# Reading an antibody interface with a desulfoferrodoxin-domain protein, swap by swap

The target was a desulfoferrodoxin ferrous iron-binding domain-containing protein from Roseobacteraceae, possibly represented here by just one domain. The site lay across several strands and their neighbouring loops, where aromatic and aliphatic side chains sat beside charged ones.

Target sequence: MRHICLTFAAVLIAGPLLAHEPEILGVRVEKSGTGLQVAVTLMHPDTGWDHYVDGWEVLDAEGNRLGYRLLHHPHVEEQPFTRSLNDLALPDGAQEIFVRAHCSVDGWNSEIFRVALEP

Starting antibody Fv: VH: EVQLQESGPSLVKPSQTLSLTCSVTGVTRKNYIVNWIRKFPGNKFEYMGYILYSGVTVYNPSLKSRISFTRDTSKNQFYLKLNSVTTEDTATYYCAILLEDIWGAGTTVTVSS VL: DVVMTQSPVSLPVSLGDQASISCRSSQSLYHDDDGNLLHWFLQKPGQSPKLLIYKASNRASGVPDRFSGSGSGTDFTFKISRVEAEDLGVYFCFQNAYNPFTFGGGTKLEIK

Structure prediction before any mutation:
């Protein structure tokens, strides 16, 4: 079972705040073994260890963290880039998840990327 | 050059909160990750979780209901609190920047009446 | 939790012998984007752990070339080509691919 929800909202929300916030270009959700694989594609002008996307998280509708993906190094040249979480456990009957990224300087994104889960 | 030092009580009574401090010296960068790890009697390690300098925390789910990490970047100090301790929490506690191979000396905490 | 199974639990050797330690994970530690997130530490009595090998096969700074690591996915091997007295202690594999990060049970390298 495979579900893909892509939202290209970067141009629509390209106000002054986007200079420093990671942009989530898309989220892919697939069944993987005993849980879900969530793959997140990001764009951010990483400059090195002093300014980069250092992780992202998946939340349920109540804002509880379902998973956290540590990004082990800056991605100065590799842009956009995709990283994944495997084996993510979801509450029964969940119909959506949310993703937000964290920048080492600016903190968590001000906006959260919603992913509708398909039955 | 970079050094980590754990500090805190060596003896804690059951049901109390264990509080430890990791002091970081010799660092000028703001991009390191402080890992908390404990070693039980019998040479068994348990990874407790980590805190980024930026403040993001990740906990071992087995400890999530009892553990919290905080930090004070003005002092380069990172804190661990573990609530409701039992004798099973008796261990040597380490803070570390793992893959840079920087470890504190460890602090042994005994939980006993 | 990812279970890390080390074997043997104890490895008696004579100085100058080769030593080989196995670590098996319950899930693949290979991430196409990050490589094999499997690492090897040594802890000597009374000391903090020391990193020897990171990402399965890379020697950490200052680690002699008699130490090596290999493997991918779920099966990993750590080797010492010629054991010296300073190599005695307990060796641990460690994964940081899945939360919670987990250690193997350890392998004690000791003199016969």
């Amino acid at each position: 079972m495979r579900h893909i929800c892509l939202t290209f909202a970067a141009v629509l929300i390209a106000g002054p705040l986007l200079a420093h916030e990671p942009e989530i270009l898309g989220v892919r959700v697939e069944k993987s073994g005993t849980g879900l694989q969530v793959a997140v594609t990001l764009m951010h002008p990483d400059t090195g260890w002093d300014h980069y996307v250092d992780g992202w998280e998946v939340l349920d509708a109540e804002g509880n963290r379902l998973g956290y993906r540590l990004l082990h190094h800056p991605h100065v040249e590799e842009q956009p880039f995709t990283r994944s979480l495997n084996d993510l456990a979801l509450p029964d009957g969940a119909q959506e998840i949310f993703v937000r990224a964290h920048c080492s300087v600016d903190g968590w994104n001000s906006e959260i990327f919603r992913v509708a889960l398909e039955p | 050059e970079v050094q980590l030092q754990e500090s805190g009580p060596s003896l804690v009574k059951p049901s109390q909160t264990l509080s430890l401090t990791c002091s970081v010296t010799g660092v000028t960068r703001k991009n390191y990750i402080v890992n908390w790890i404990r070693k039980f009697p019998g040479n068994k390690f348990e990874y407790m979780g980590y805190i980024l300098y930026s403040g993001v925390t990740v906990y071992n789910p087995s400890l999530k209901s009892r553990i919290s990490f905080t930090r004070d970047t003005s002092k380069n100090q990172f804190y661990l609190k573990l609530n409701s301790v039992t004798t099973e929490d008796t261990a040597t506690y380490y803070c570390a920047i793992l893959l840079e191979d920087i470890w504190g000396a460890g602090t042994t905490v005994t939980v006993s009446s | 939790d990812v279970v890390m199974t080390q074997s043997p639990v104890s490895l008696p050797v004579s100085l100058g012998d080769q030593a080989s330690i196995s670590c098996r994970s319950s899930q693949s530690l290979y991430h196409d984007d990050d490589g094999n997130l499997l690492h090897w530490f040594l802890q000597k009595p009374g000391q903090s752990p020391k990193l020897l090998i990171y990402k399965a096969s890379n020697r950490a700074s200052g680690v002699p070339d008699r130490f090596s690591g290999s493997g991918s996915g779920t099966d990993f091997t750590f080797k010492i080509s010629r054991v010296e007295a300073e190599d005695l202690g307990v060796y641990f594999c460690f994964q940081n691919a899945y939360n919670p990060f987990t250690f193997g049970g350890g392998t004690k390298l000791e003199i016969k």

Numbering runs sequentially along each chain and follows no antibody scheme. Residues marked heavy or light belong to the binder, and all others to the target. Every structure and binding effect described here was computed, and none was measured.

In the starting model, CDR-H2 covered target Tyr68 and Leu70, while CDR-H1 reached Trp49 and Leu70. CDR-L1 formed salt bridges with target Arg69 and Arg83, and CDR-L3 met Asn86. Each mutant was built from, and compared with, the best design so far, called the incumbent.

## The heavy-chain patch and the CDR-L1 salt bridges

With heavy Y50F + light D34F, predicted affinity fell sharply. Heavy Tyr50, in CDR-H2, had rested against target Tyr68 and Leu70, and light Asp34, in CDR-L1, had paired with Arg69 and Arg83. The mutant could not be placed reliably on the target, so its new contacts were unknown. One swap removed a hydroxyl and the other put a hydrophobic ring where a carboxylate had faced arginines. Either could have caused the loss.

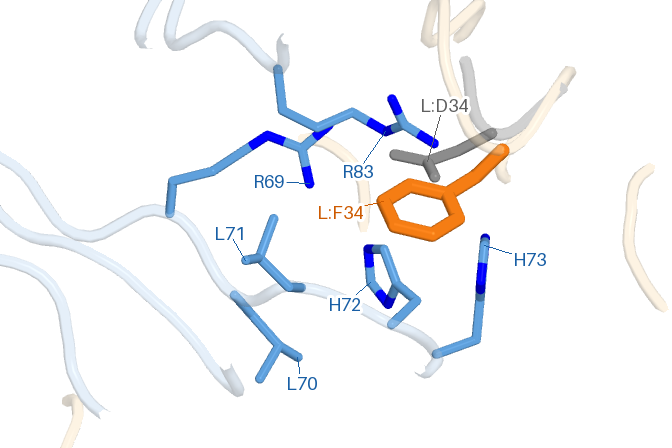
Light D34F is overlaid on the incumbent's pose near target Arg69, His72 and Arg83, with the old side chain in gray, the new one in orange and target residues in blue. Here and below, any dashes link polar atoms that lie close in one sampled model; the text goes by what most predictions agree on, which may be fewer bonds.

Heavy Y50W, alone, was predicted to destabilize the complex severely. The tyrosine's contacts with target Tyr68 and Leu70 gave way to an uncertain binding arrangement. Tryptophan is also aromatic, so a ring was evidently not enough. The larger indole may not have fitted the space, or the tyrosine hydroxyl may have mattered in a way the contacts did not reveal.

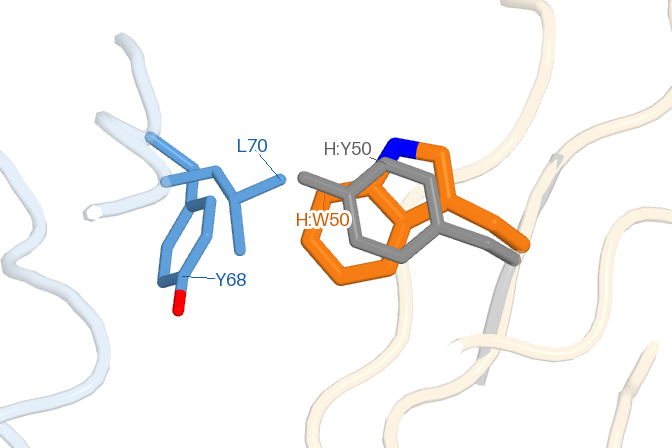
Heavy Y50W is shown beside target Tyr68 and Leu70.

Heavy Y50N + heavy T57V brought a steep fall in predicted affinity. Asparagine removed the ring that had lain against target Tyr68 and Leu70. Heavy Thr57, further along CDR-H2, had hydrogen-bonded to Arg65 through its backbone, which valine could do in principle, but no dependable structure emerged to check. Loss of the tyrosine was a plausible cause, though the pairing left this unproven.

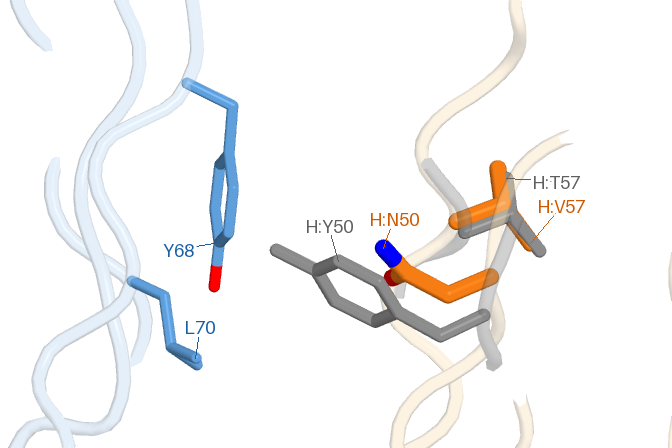
The heavy Y50N + heavy T57V mutant is shown with target Tyr68 and Leu70.

For heavy N31W + heavy V56Y, the prediction was a strongly destabilized complex. Heavy Asn31, in CDR-H1, had touched target Trp49, while heavy Val56, in CDR-H2, had nestled among Tyr68, His102 and Trp108. Both swaps added considerable bulk, and the mutant's position on the target was unresolved. Crowding seemed possible, especially where a small valine was already surrounded by rings.

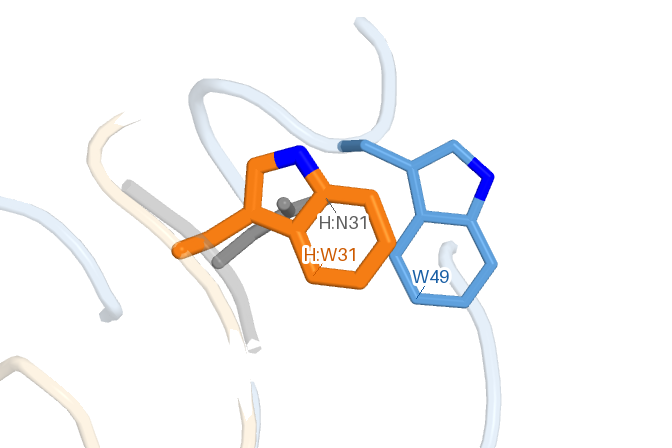
Heavy N31W is superimposed on the incumbent's pose next to target Trp49.

Light D33N left predicted affinity essentially unchanged, and the starting design remained the incumbent. Light Asp33, in CDR-L1, had formed a salt bridge with target Arg83, which the asparagine only grazed. Because this swap removed the charge while keeping nearly the same shape, it suggested that the bridge was worth little in this background. Ion pairs often recover little more than the cost of shedding their water.

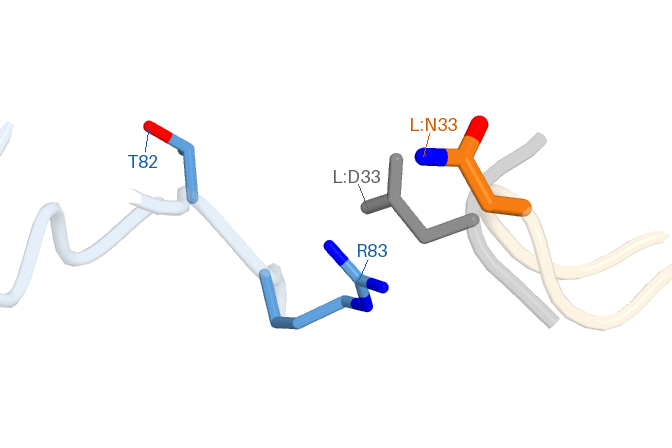
Light D33N appears alongside target Thr82 and Arg83.

## Around target Trp49 and Asp54

Predicted affinity rose with heavy N31H, and this mutant became the incumbent. The CDR-H1 histidine lay against target Trp49, just as the asparagine had. With the partner unchanged, the explanation could only be inferred: an imidazole may offer the indole a better flat surface than an amide does, while staying compact and polar.

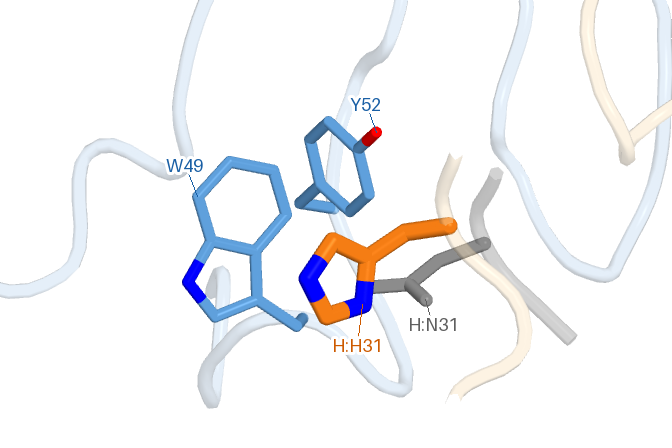
Heavy N31H is shown with target Trp49 and Tyr52.

Heavy L52M + heavy S54N was predicted to destabilize the complex greatly. In the incumbent's CDR-H2, heavy Leu52 sat against target Asp54 and Leu70, and heavy Ser54 hydrogen-bonded to target Asp54 while touching Ser104. No trustworthy pose remained after the swaps. Although they preserved the hydrophobic and polar characters, both lengthened a side chain, so this corner may have depended on exact shape and reach.

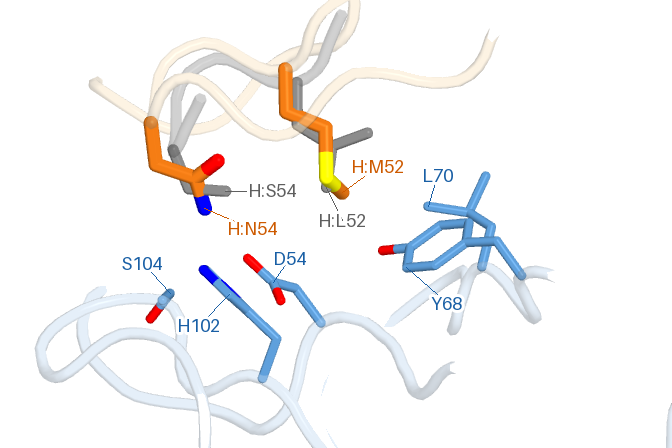
Heavy L52M + heavy S54N is laid onto the incumbent's pose among target Asp54, Tyr68, Leu70, His102 and Ser104.

Combining heavy S54F + light D34P sent predicted affinity far below the incumbent's. Phenylalanine could not supply the serine's hydrogen bond to target Asp54, and it needed much more room near Ser104. Proline removed the light-chain carboxylate that had paired with Arg69 and would also restrict the CDR-L1 backbone. The modelled complex was too uncertain to show new contacts, and neither swap could be blamed alone.

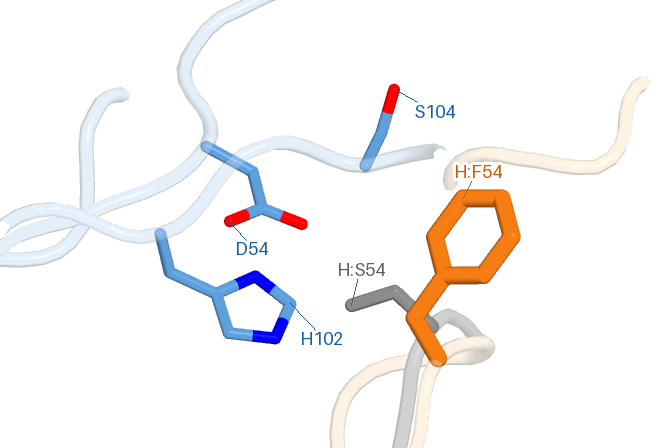
Heavy S54F is placed on the incumbent's pose beside target Asp54, His102 and Ser104.

## The light-chain loops along target Tyr68 and Arg69

Light N99D was predicted to stabilize the complex and was carried forward with heavy N31H. Light Asn99, in CDR-L3, had made no consistent contact, and the aspartate merely brushed target Tyr68. Elsewhere, light Leu37 came against His72, and light Tyr98 regained a hydrogen bond to Asn86 while leaving Asp87. The faint direct contact hardly explained the gain, which may have come from a small resettling of the light chain.

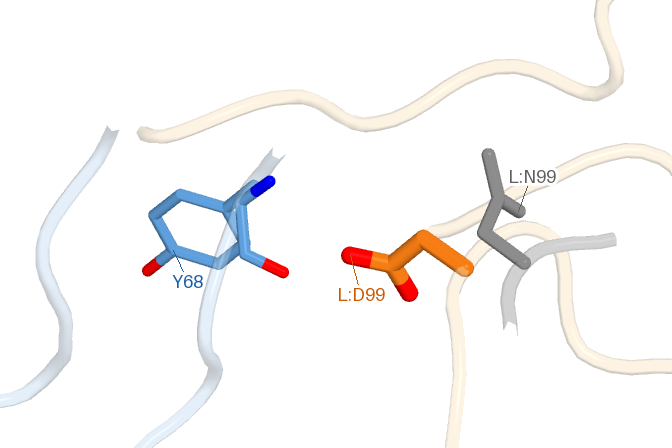
Light N99D is shown near target Tyr68.

Under light D34T + light L37Y, both in CDR-L1, predicted affinity fell a long way. Light Asp34 had bridged to target Arg69 and leaned on His72, whereas the threonine only skimmed Arg83. The tyrosine kept the leucine's contact with His72.

The rest of the interface shifted too. Heavy Arg29 reached target Trp49, heavy His31 reached Asp50 and Ser104, and heavy Ser54 lost Ser104. Light Asp33 also escaped a close approach to the like-charged Glu78. The gains did not compensate, perhaps because losing an acid near the target's arginines, or accommodating the larger ring, cost more.

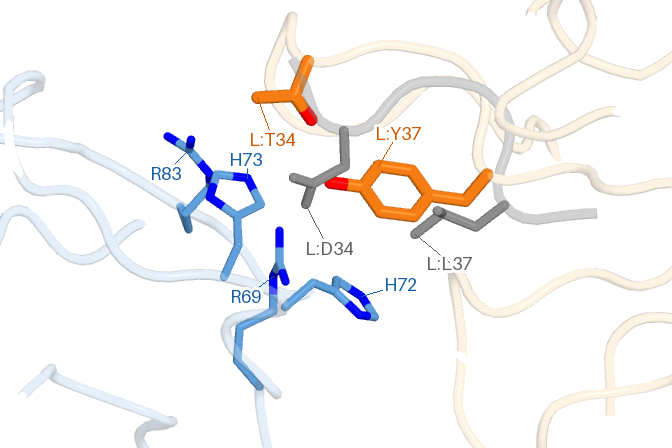
Light D34T + light L37Y is drawn with target Arg69, His72, His73 and Arg83.

Light H31D raised predicted affinity and joined the incumbent. In CDR-L1, light His31 had rested on target Arg69 and hydrogen-bonded to it, and the aspartate turned this into a salt bridge. Light Asp33 gained hydrogen bonds to His73 and His75, along with packing against Arg83. Meanwhile light Asp34 gave up its bridge to Arg69, and light Tyr98 lost its hydrogen bond to Asn86. A full negative charge probably suited the arginine better than a mostly neutral histidine, and the loop's redistributed contacts may have helped.

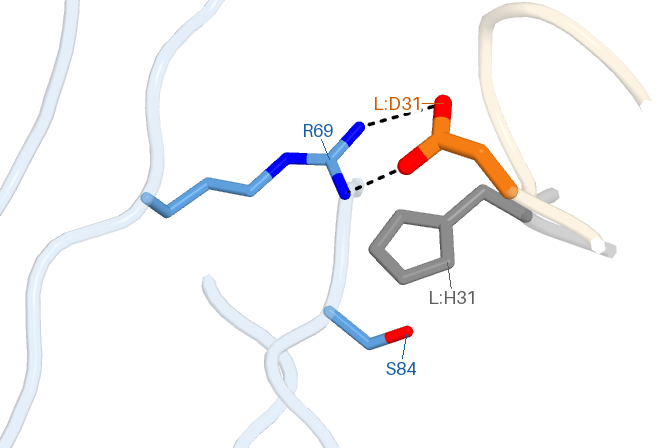
Light H31D is shown beside target Arg69 and Ser84.

## The edge from target Arg83 to Asp87

The CDR-L3 pair light A97T + light P100K was predicted to stabilize the complex, so both swaps were kept. Neither alanine nor threonine at light position 97 engaged the target steadily. The proline had not either, and the lysine made only glancing contact with target Asp87.

The residues between them changed more: light Tyr98 settled against Arg69 and Leu85, and light Asp99 hydrogen-bonded to the backbone of Tyr68. Replacing proline might have let the loop adjust, but the contribution of each swap was not isolated.

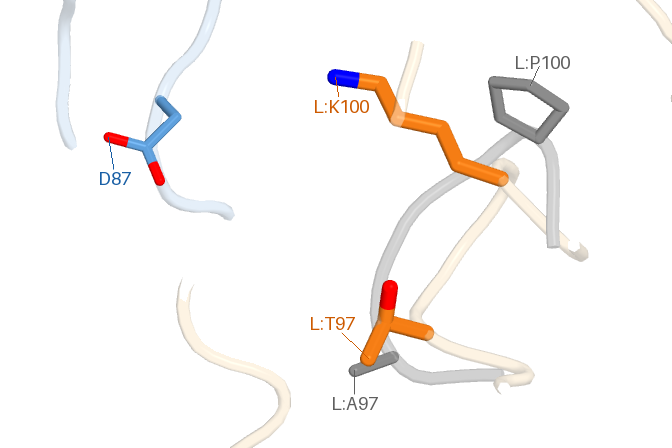
Light A97T + light P100K appears with target Asp87.

With light D34E + light Y98I, predicted affinity held about level, and the incumbent stayed. In CDR-L1, glutamate reproduced the aspartate's contact with target His72 and its hydrogen bond to His73. In CDR-L3, isoleucine lost the tyrosine's packing against Arg69 and Leu85, while light Gln27 picked up Asp87 and light Leu37 picked up His72. Either the tyrosine contributed little or the other changes offset its loss.

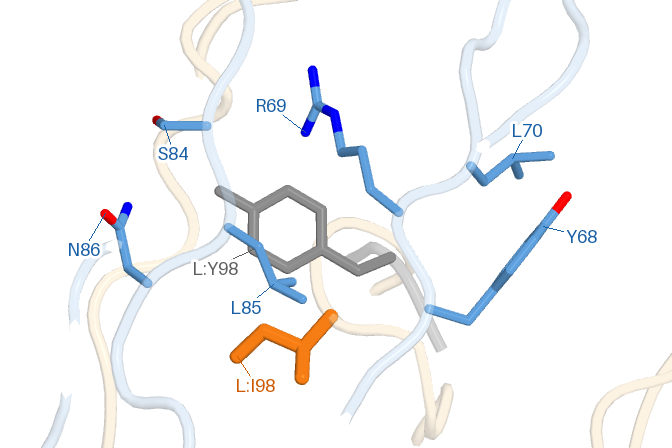
Light Y98I is shown with nearby target residues including Arg69, Leu85 and Asn86.

Light D32T + light D33W lowered predicted affinity and was not kept. In CDR-L1, light Asp32 had formed a salt bridge with target Arg69 and hydrogen-bonded to the backbone and side chain of Ser84. The threonine had no lasting contact. Tryptophan still lay against Arg83 but lacked light Asp33's salt bridge to it and its hydrogen bonds to His73 and His75. Light Asp34 also lost its bond to His73.

New packing by light Gln27 on Asp87 and light Tyr98 on Asn86 apparently could not replace this polar network. The earlier tolerance of light D33N pointed toward light position 32, but only weakly, since light Asp33 had gained partners in the meantime.

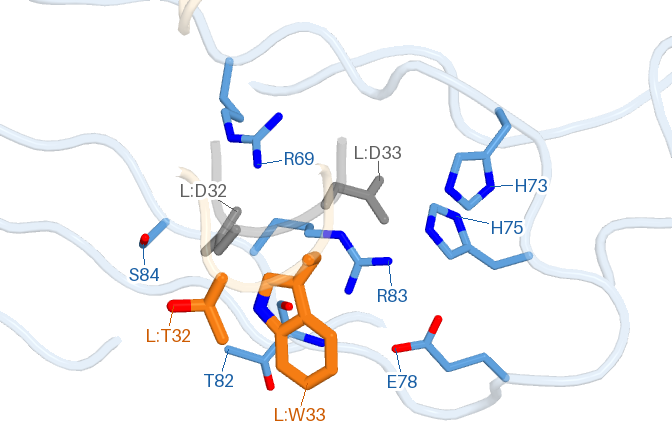
Light D32T + light D33W is drawn among target Arg69, His73, His75, Arg83 and Ser84.

## The interface as a whole

The best design carried heavy N31H together with light H31D + A97T + N99D + P100K. Its predicted affinity was far above that of the start, and its interface was modelled with confidence.

Final sequence: VH: EVQLQESGPSLVKPSQTLSLTCSVTGVTRKHYIVNWIRKFPGNKFEYMGYILYSGVTVYNPSLKSRISFTRDTSKNQFYLKLNSVTTEDTATYYCAILLEDIWGAGTTVTVSS VL: DVVMTQSPVSLPVSLGDQASISCRSSQSLYDDDDGNLLHWFLQKPGQSPKLLIYKASNRASGVPDRFSGSGSGTDFTFKISRVEAEDLGVYFCFQNTYDKFTFGGGTKLEIK

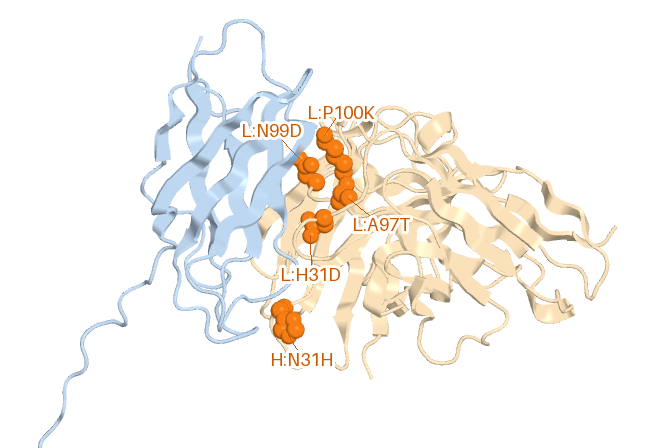
The whole final complex is shown with the target in pale blue, the binder in pale orange and the side chains that differ from the start as orange spheres.

On the heavy chain, the predictions favored leaving the patch over target Tyr68 and Leu70 intact: tyrosine at heavy 50, aliphatic side chains at heavy 52 and 56, and a small hydroxyl at heavy 54 for target Asp54. Heavy Ile33 and heavy Val58 completed the patch but were never varied. Histidine was preferred to asparagine at heavy 31, against target Trp49.

On the light chain, they favored an acidic run at positions 31 to 34, facing target Arg69, Arg83, Ser84 and the nearby histidines. In CDR-L3 they favored light Asp99 reaching the backbone of target Tyr68, with light Thr97 and light Lys100 taken as a pair.

The predictions argued against enlarging or reshaping the CDR-H2 contact residues, above all heavy Tyr50. They also disfavored uncharged replacements at light 32 and 34, although that evidence came entirely from paired swaps.